The starting design is a 120-residue nanobody that sits against helices and a short loop of a HEAT repeat domain-containing protein from Streptomyces. The structures and effects on binding described here come from structure prediction and are presumably sensible estimates, but none has been measured.

Target sequence, which may be one domain of the protein: MTALDLVRIEAGLHDWAAIECGCSWGPNRYSAEHIPLELIRLLEGDPEELGTGWVENHARIQSNLMDPAVATASLALAALAGRPPVGVRQDLLYILGVLSAGEQEDIAGACLDVARQGVWLYYEELAAFETVGASAEAYELLAGMDEQAERLAAYHRVYRDRLPHDLR

Starting nanobody: QLQLVESGGGLVQPGGSLRLSCAASGFTFELYSMAWVRQPHGKGLEYIATITNFEGTKYYSDSVKGRFTISRDNAKNTLYLQMNSLKPEDTAMYYCARLFLKGGTLQFYKGQGTQVTVSS

Computed backbone of the complex, before any changes:
Amino acid sequence: MTALDLVRIEAGLHDWAAIECGCSWGPNRYSAEHIPLELIRLLEGDPEELGTGWVENHARIQSNLMDPAVATASLALAALAGRPPVGVRQDLLYILGVLSAGEQEDIAGACLDVARQGVWLYYEELAAFETVGASAEAYELLAGMDEQAERLAAYHRVYRDRLPHDLR
Amino acid sequence: QLQLVESGGGLVQPGGSLRLSCAASGFTFELYSMAWVRQPHGKGLEYIATITNFEGTKYYSDSVKGRFTISRDNAKNTLYLQMNSLKPEDTAMYYCARLFLKGGTLQFYKGQGTQVTVSS
């Protein structure tokens, strides 16, 4: 089952049409359907990197989390579970991280709860250590989860010297 | 602006057939799983058929399996229910429904409905 297949299934589970997109401005009101539709379009191209454009100004604006953020975190996790290329995984891990750490604490907490459902994907990333970028994003995501502290410390002792200096 | 408009109901004799249609607007039809639900007079809602957005997988309740066929045409934003071998027990208001999850619980929007009456 591909990342695209998982994303199509996950997209159909959320009421995007009833969620206002962060890109709404003044009298211009848009639903959050842009988000799953754009991710589907991007993944249909079999990309090596995903980028953040399908999220930025829709689910978050700088550090502010918008109403679609939690559903977008679920969508990003579904894509990650499909084991796309490492460049795409790095972008998805980054997106999960920023959605879990935004200024709206209740929304950020809900996004972190979504991310918790994929902890073994993040540990797999660390163990494989295919790139420093993807591994660092996975590490930072786990570091934000208090319940992961002991297990993460065990992984940190093994992989410390391969991580960026600020994570050592 | 979400609209689901059911049509095709009516009075039919036992053993007869009807085809229901549902015109959808105000949302991206192909993104969502769709269903038919029915409500016999004075009773609760019953899920009878579901068609997924992914691969168009079809599910039926035991009460209609083998007799009813759900289908969709994403290009026309239309959901269908072909009902064959109709029985008096199929008499109900039939609703088109758009499915989603909220807090892990299956929810839906439904239309106004179309009445199906199976009687001699």

Numbering is sequential along each chain rather than by an antibody scheme. In the binder's first loop, CDR1, Thr28, Leu31 and Tyr32 gather around target Glu33 and between them also reach Ala17, Pro36 and Leu37. In CDR2, Asn53 hydrogen-bonds to the backbone of target Arg8, while Phe54 lies against target Asp5, Arg8 and Ile9. In CDR3, Arg98 forms a salt bridge with target Asp15, which also touches binder Phe100 and hydrogen-bonds with binder Tyr109. Nearby, binder Leu101 pairs with target Leu13. Each mutant is built on and compared with the baseline, meaning the best design so far.

The first mutant has isoleucine in place of Phe27 and tryptophan in place of Leu101. Phe27 grazes target Ala17 and Glu33, while Leu101 rests on target Leu13 and shares a main-chain hydrogen bond with it. The pair is predicted to be strongly deleterious. No reliable pose emerges. The bulky indole may fit poorly beside Leu13, or CDR1 may need its aromatic ring, but the two effects cannot be separated.

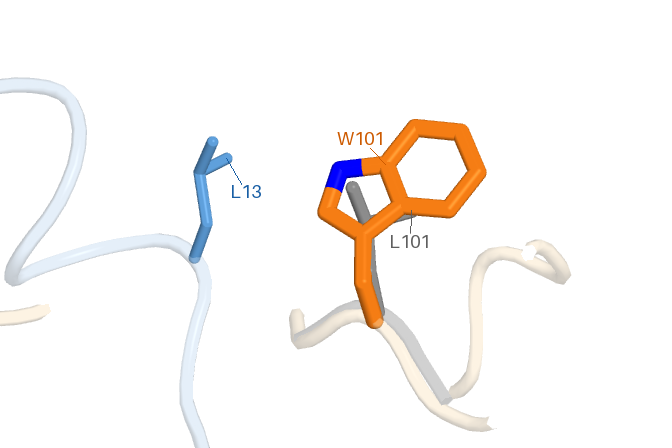
Tryptophan in place of Leu101 beside target Leu13, with the old side chain in gray, the new one in orange and the target in blue. Here and below, any dashes link polar atoms that lie close in one sampled model; the text counts only contacts that most of the models share.

The next mutant has isoleucine in place of Leu31, which lies against target Glu33 and Pro36. The modelled interaction gets weaker, and the binder can no longer be placed with confidence. Because the two side chains are equal in size and similarly hydrophobic, shape is the likely cause: isoleucine branches closer to the backbone and may meet the helix less snugly.

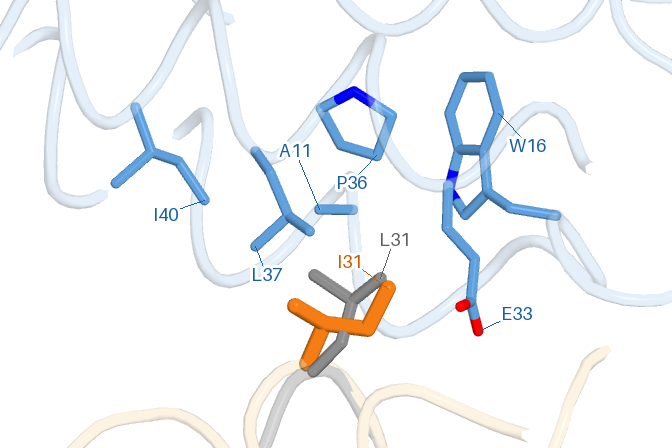
Isoleucine in place of Leu31, with target Ala11, Trp16, Glu33, Pro36, Leu37 and Ile40.

Lysine in place of Thr105 alters a CDR3 residue that has no consistent contact with the target. This substitution is predicted to be beneficial and enters the baseline. Lys105 finds no regular partner either, so the contacts do not explain the gain. An added positive charge could suit this generally acidic target from a distance, though that is conjecture.

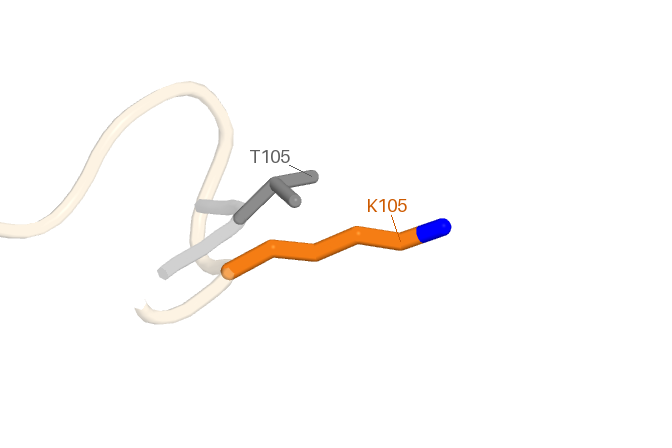
Lysine in place of Thr105, with no target residue near enough to be drawn.

Glutamate in place of Thr28 comes together with alanine in place of Gln107. Thr28 hydrogen-bonds to target Glu33 through both backbone and side chain and touches target Leu37, whereas Gln107 has no lasting contact. The modelled interaction gets stronger, and both substitutions are carried forward. Glu28 keeps the backbone bond and lies along Glu33 and Leu37, binder Leu31 now reaches Leu37 too, and Ala107 remains without a partner. Closer packing may outweigh the cost of setting a negative charge beside Glu33, but neither substitution can be credited alone.

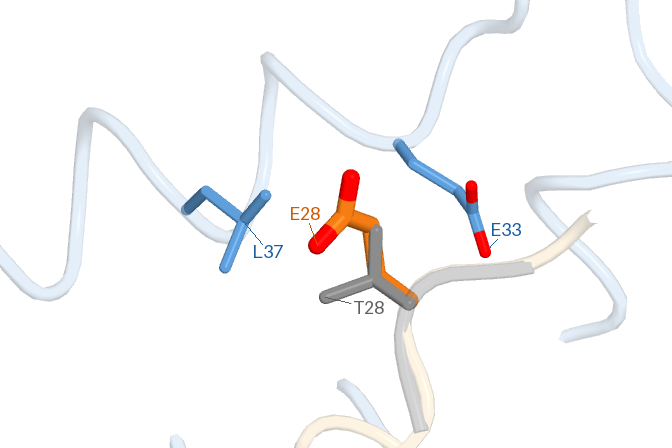
Glutamate in place of Thr28, with target Glu33 and Leu37.

Another mutant puts lysine in place of Leu31, whose partners are now target Glu33, Pro36 and Leu37. The predicted effect is strongly deleterious, with no trustworthy pose. Although lysine could in principle pair with Glu33, its charge is probably a poor match for the nonpolar surface of Pro36 and Leu37.

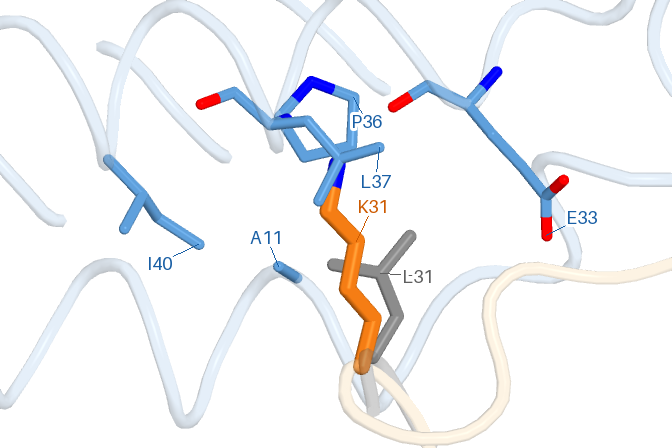
Lysine in place of Leu31, overlaid on the baseline pose with target Ala11, Glu33, Pro36, Leu37 and Ile40.

Asparagine in place of binder Ser33 changes a CDR1 residue that does not regularly meet the target. The substitution is predicted to be beneficial, and Asn33 joins Glu28, Lys105 and Ala107 in the baseline. The new residue just reaches target Gly12 and Leu13. Its larger side chain may fill a small gap, although such faint contact is at most a partial explanation.

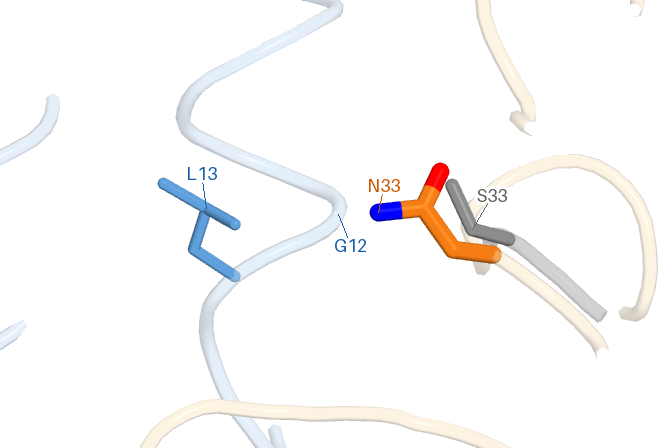
Asparagine in place of binder Ser33, with target Gly12 and Leu13.

In CDR2, phenylalanine goes in place of Asn53, the residue that hydrogen-bonds to the backbone of target Arg8. The modelled interaction gets much weaker. The pose is too uncertain for new contacts to be assigned. A phenyl ring cannot supply the amide's hydrogen bond, and it may also be too large to sit so near the helix.

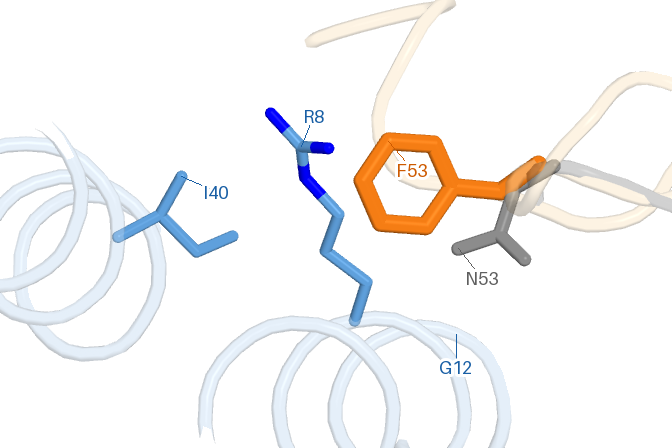
Phenylalanine in place of Asn53, with target Arg8, Gly12 and Ile40.

Glutamine in place of Leu101 revisits the residue that leans on target Leu13 and bonds to its main chain. This mutant is predicted to be deleterious. Gln101 preserves both the hydrogen bond and the packing, so no missing contact accounts for the result. Presumably a polar amide makes a poorer neighbour for the target's leucine than another leucine does.

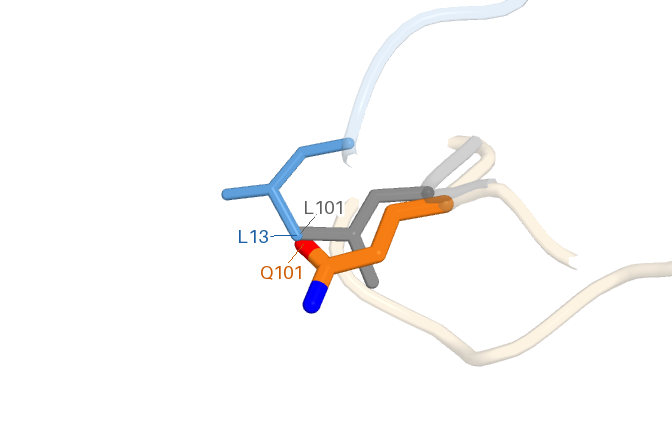
Glutamine in place of Leu101, with target Leu13.

The following mutant combines valine in place of Phe27 with glutamine in place of Asn53. In the baseline, Phe27 brushes target Ala17 and Glu33, and Asn53 bonds to the backbone of target Arg8. A much weaker modelled interaction results, without a dependable pose. Glutamine retains the amide, but its extra methylene may push that group out of position. The smaller residue at position 27 could equally be responsible.

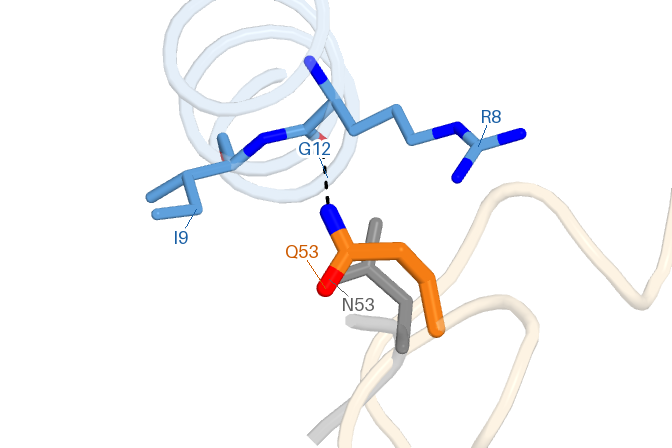
Glutamine in place of Asn53, with target Arg8, Ile9 and Gly12.

Arginine in place of Phe100 exchanges a ring that, in the current baseline, covers His14 and Asp15 of the target loop. The substitution is predicted to be strongly deleterious. The binder has no well-defined placement, and so there is no evidence of a new salt bridge. Asp15 already pairs with binder Arg98, and a further cation probably cannot make up for losing the aromatic surface.

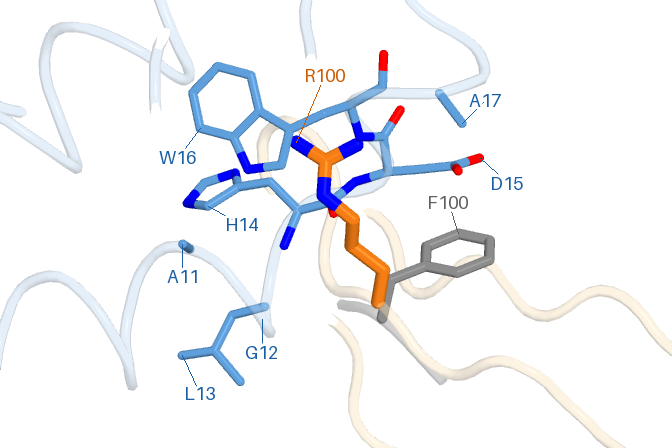
Arginine in place of Phe100, overlaid on the baseline pose with target residues Ala11 through Ala17.

With serine in place of Leu31, the binder's contact with target Glu33, Pro36 and Leu37 is varied again. The modelled interaction gets far weaker, and no convincing pose is found. Serine is likely too short and polar to cover this patch. Together with the isoleucine and lysine mutants, this suggests that hydrophobic character matters most here, with shape also contributing.

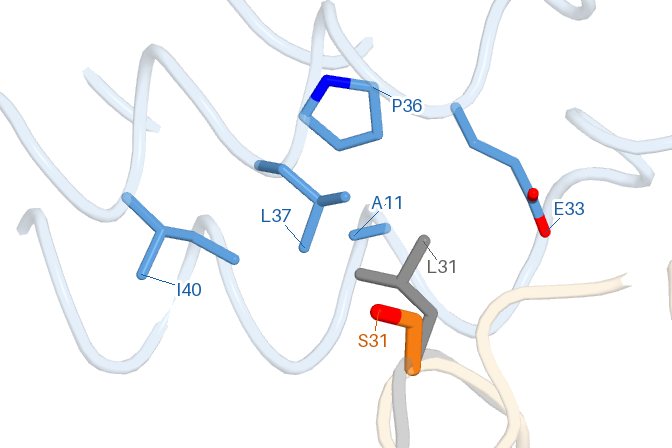
Serine in place of Leu31, overlaid on the baseline pose with target Ala11, Glu33, Pro36, Leu37 and Ile40.

Next comes serine in place of Phe27, which lightly touches target Ala17 and Glu33. The change is predicted to be deleterious. Ser27 grazes only Glu33, and the charge of binder Glu28 no longer lies close to that target residue. These small shifts hardly explain the loss. One possibility is that the phenylalanine supports the shape of CDR1, as it often does in antibody domains.

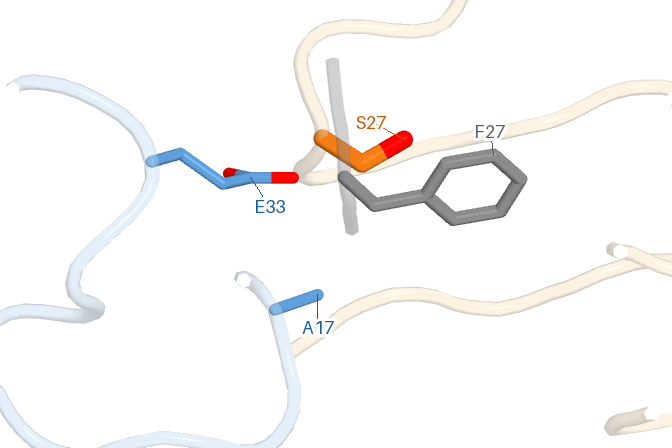
Serine in place of Phe27, with target Ala17 and Glu33.

Serine in place of Tyr32 replaces a residue that hydrogen-bonds to the backbone of target Ala17 and both bonds to and rests against target Glu33. Here the modelled interaction gets weaker. Ser32 has no persistent contact, although binder Asn33 gains a hydrogen bond to the backbone of target Gly12. Serine also carries a hydroxyl, but it apparently lacks the reach to deliver it to tyrosine's partners.

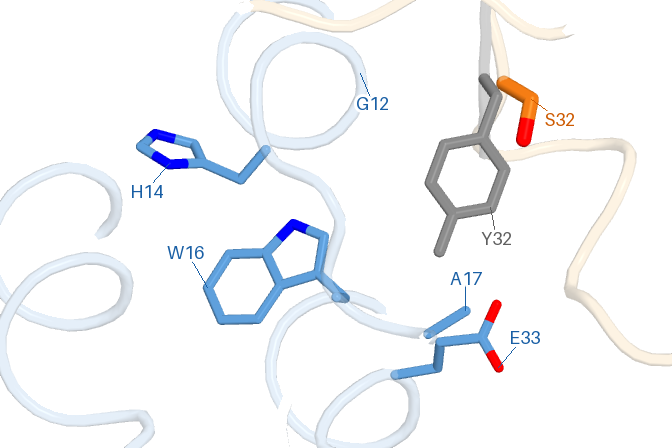
Serine in place of Tyr32, with target Gly12, His14, Trp16, Ala17 and Glu33.

A double mutant has valine in place of Leu31 along with serine in place of Tyr32. Between them, the original residues engage target Ala17, Glu33, Pro36 and Leu37. The combination is predicted to be strongly deleterious. Val31 touches target Ala11 and Leu37, Ser32 has no regular partner, and binder Asn33 lies against target Gly12 and bonds to its backbone. Binder Phe54 leaves target Asp5 and Ile9 and picks up Ile40, which suggests that the nanobody shifts on the surface. Since the predicted loss exceeds that with Ser32 alone, the shorter valine probably adds a cost of its own.

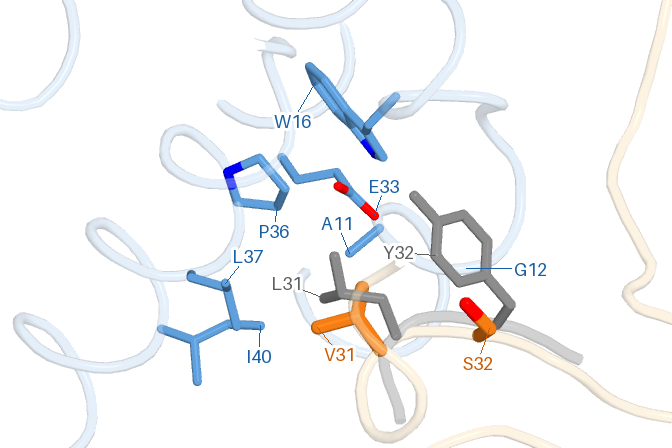
Valine in place of Leu31 and serine in place of Tyr32, with target Ala11, Gly12, Trp16, Glu33, Pro36, Leu37 and Ile40.

Asparagine in place of Phe27 again changes the residue that skims target Ala17 and Glu33. The modelled interaction is weaker than the baseline's. Asn27 makes no consistent contact, while binder Glu30 comes to rest on target Leu37. That rearrangement fits the idea that the ring helps to position the rest of CDR1.

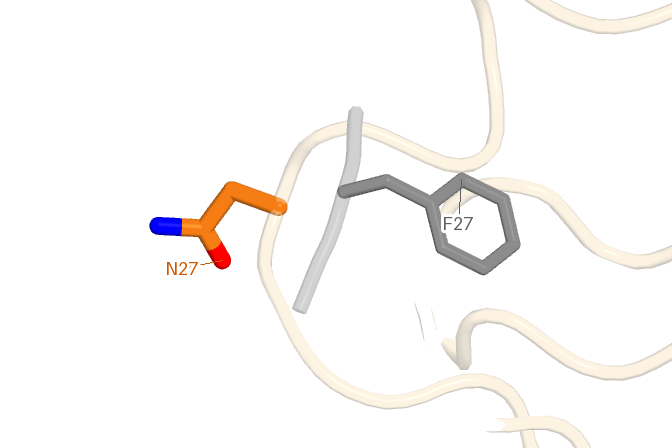
Asparagine in place of Phe27, with the baseline binder overlaid on the mutant's pose and no target residue near enough to be drawn.

The best design overall has glutamate in place of Thr28, asparagine in place of Ser33, lysine in place of Thr105 and alanine in place of Gln107. Its modelled interaction is much stronger than that of the starting design, and its interface is predicted with moderate confidence.

Final nanobody: QLQLVESGGGLVQPGGSLRLSCAASGFEFELYNMAWVRQPHGKGLEYIATITNFEGTKYYSDSVKGRFTISRDNAKNTLYLQMNSLKPEDTAMYYCARLFLKGGKLAFYKGQGTQVTVSS

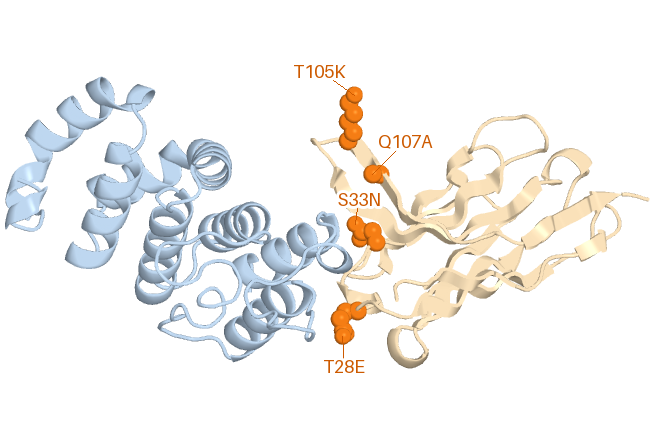
The final complex, with the target in pale blue, the binder in pale orange and the side chains that differ from the start as orange spheres.

Against this target, the predictions favor leucine at binder position 31 to cover target Glu33, Pro36 and Leu37, and tyrosine at 32 to span target Ala17 and Glu33. They favor a compact amide, asparagine, at 53 for the backbone of target Arg8, phenylalanine at 100 over target His14 and Asp15, and a nonpolar leucine at 101 beside target Leu13. Binder Phe54 and the salt bridge from Arg98 also carry the modelled interface, though neither is varied. Phe27 is preferred despite its marginal contact. The predicted gains come from around this core: Asn33, Lys105, and Glu28 together with Ala107. The predictions disfavor shortening, rebranching or adding polarity to Leu31, trading the rings at 27 and 32 for small polar groups, placing a bulky ring at 53, and making 101 polar. They also disfavor a positive charge at 31 or 100, even though an acidic target residue lies beside each.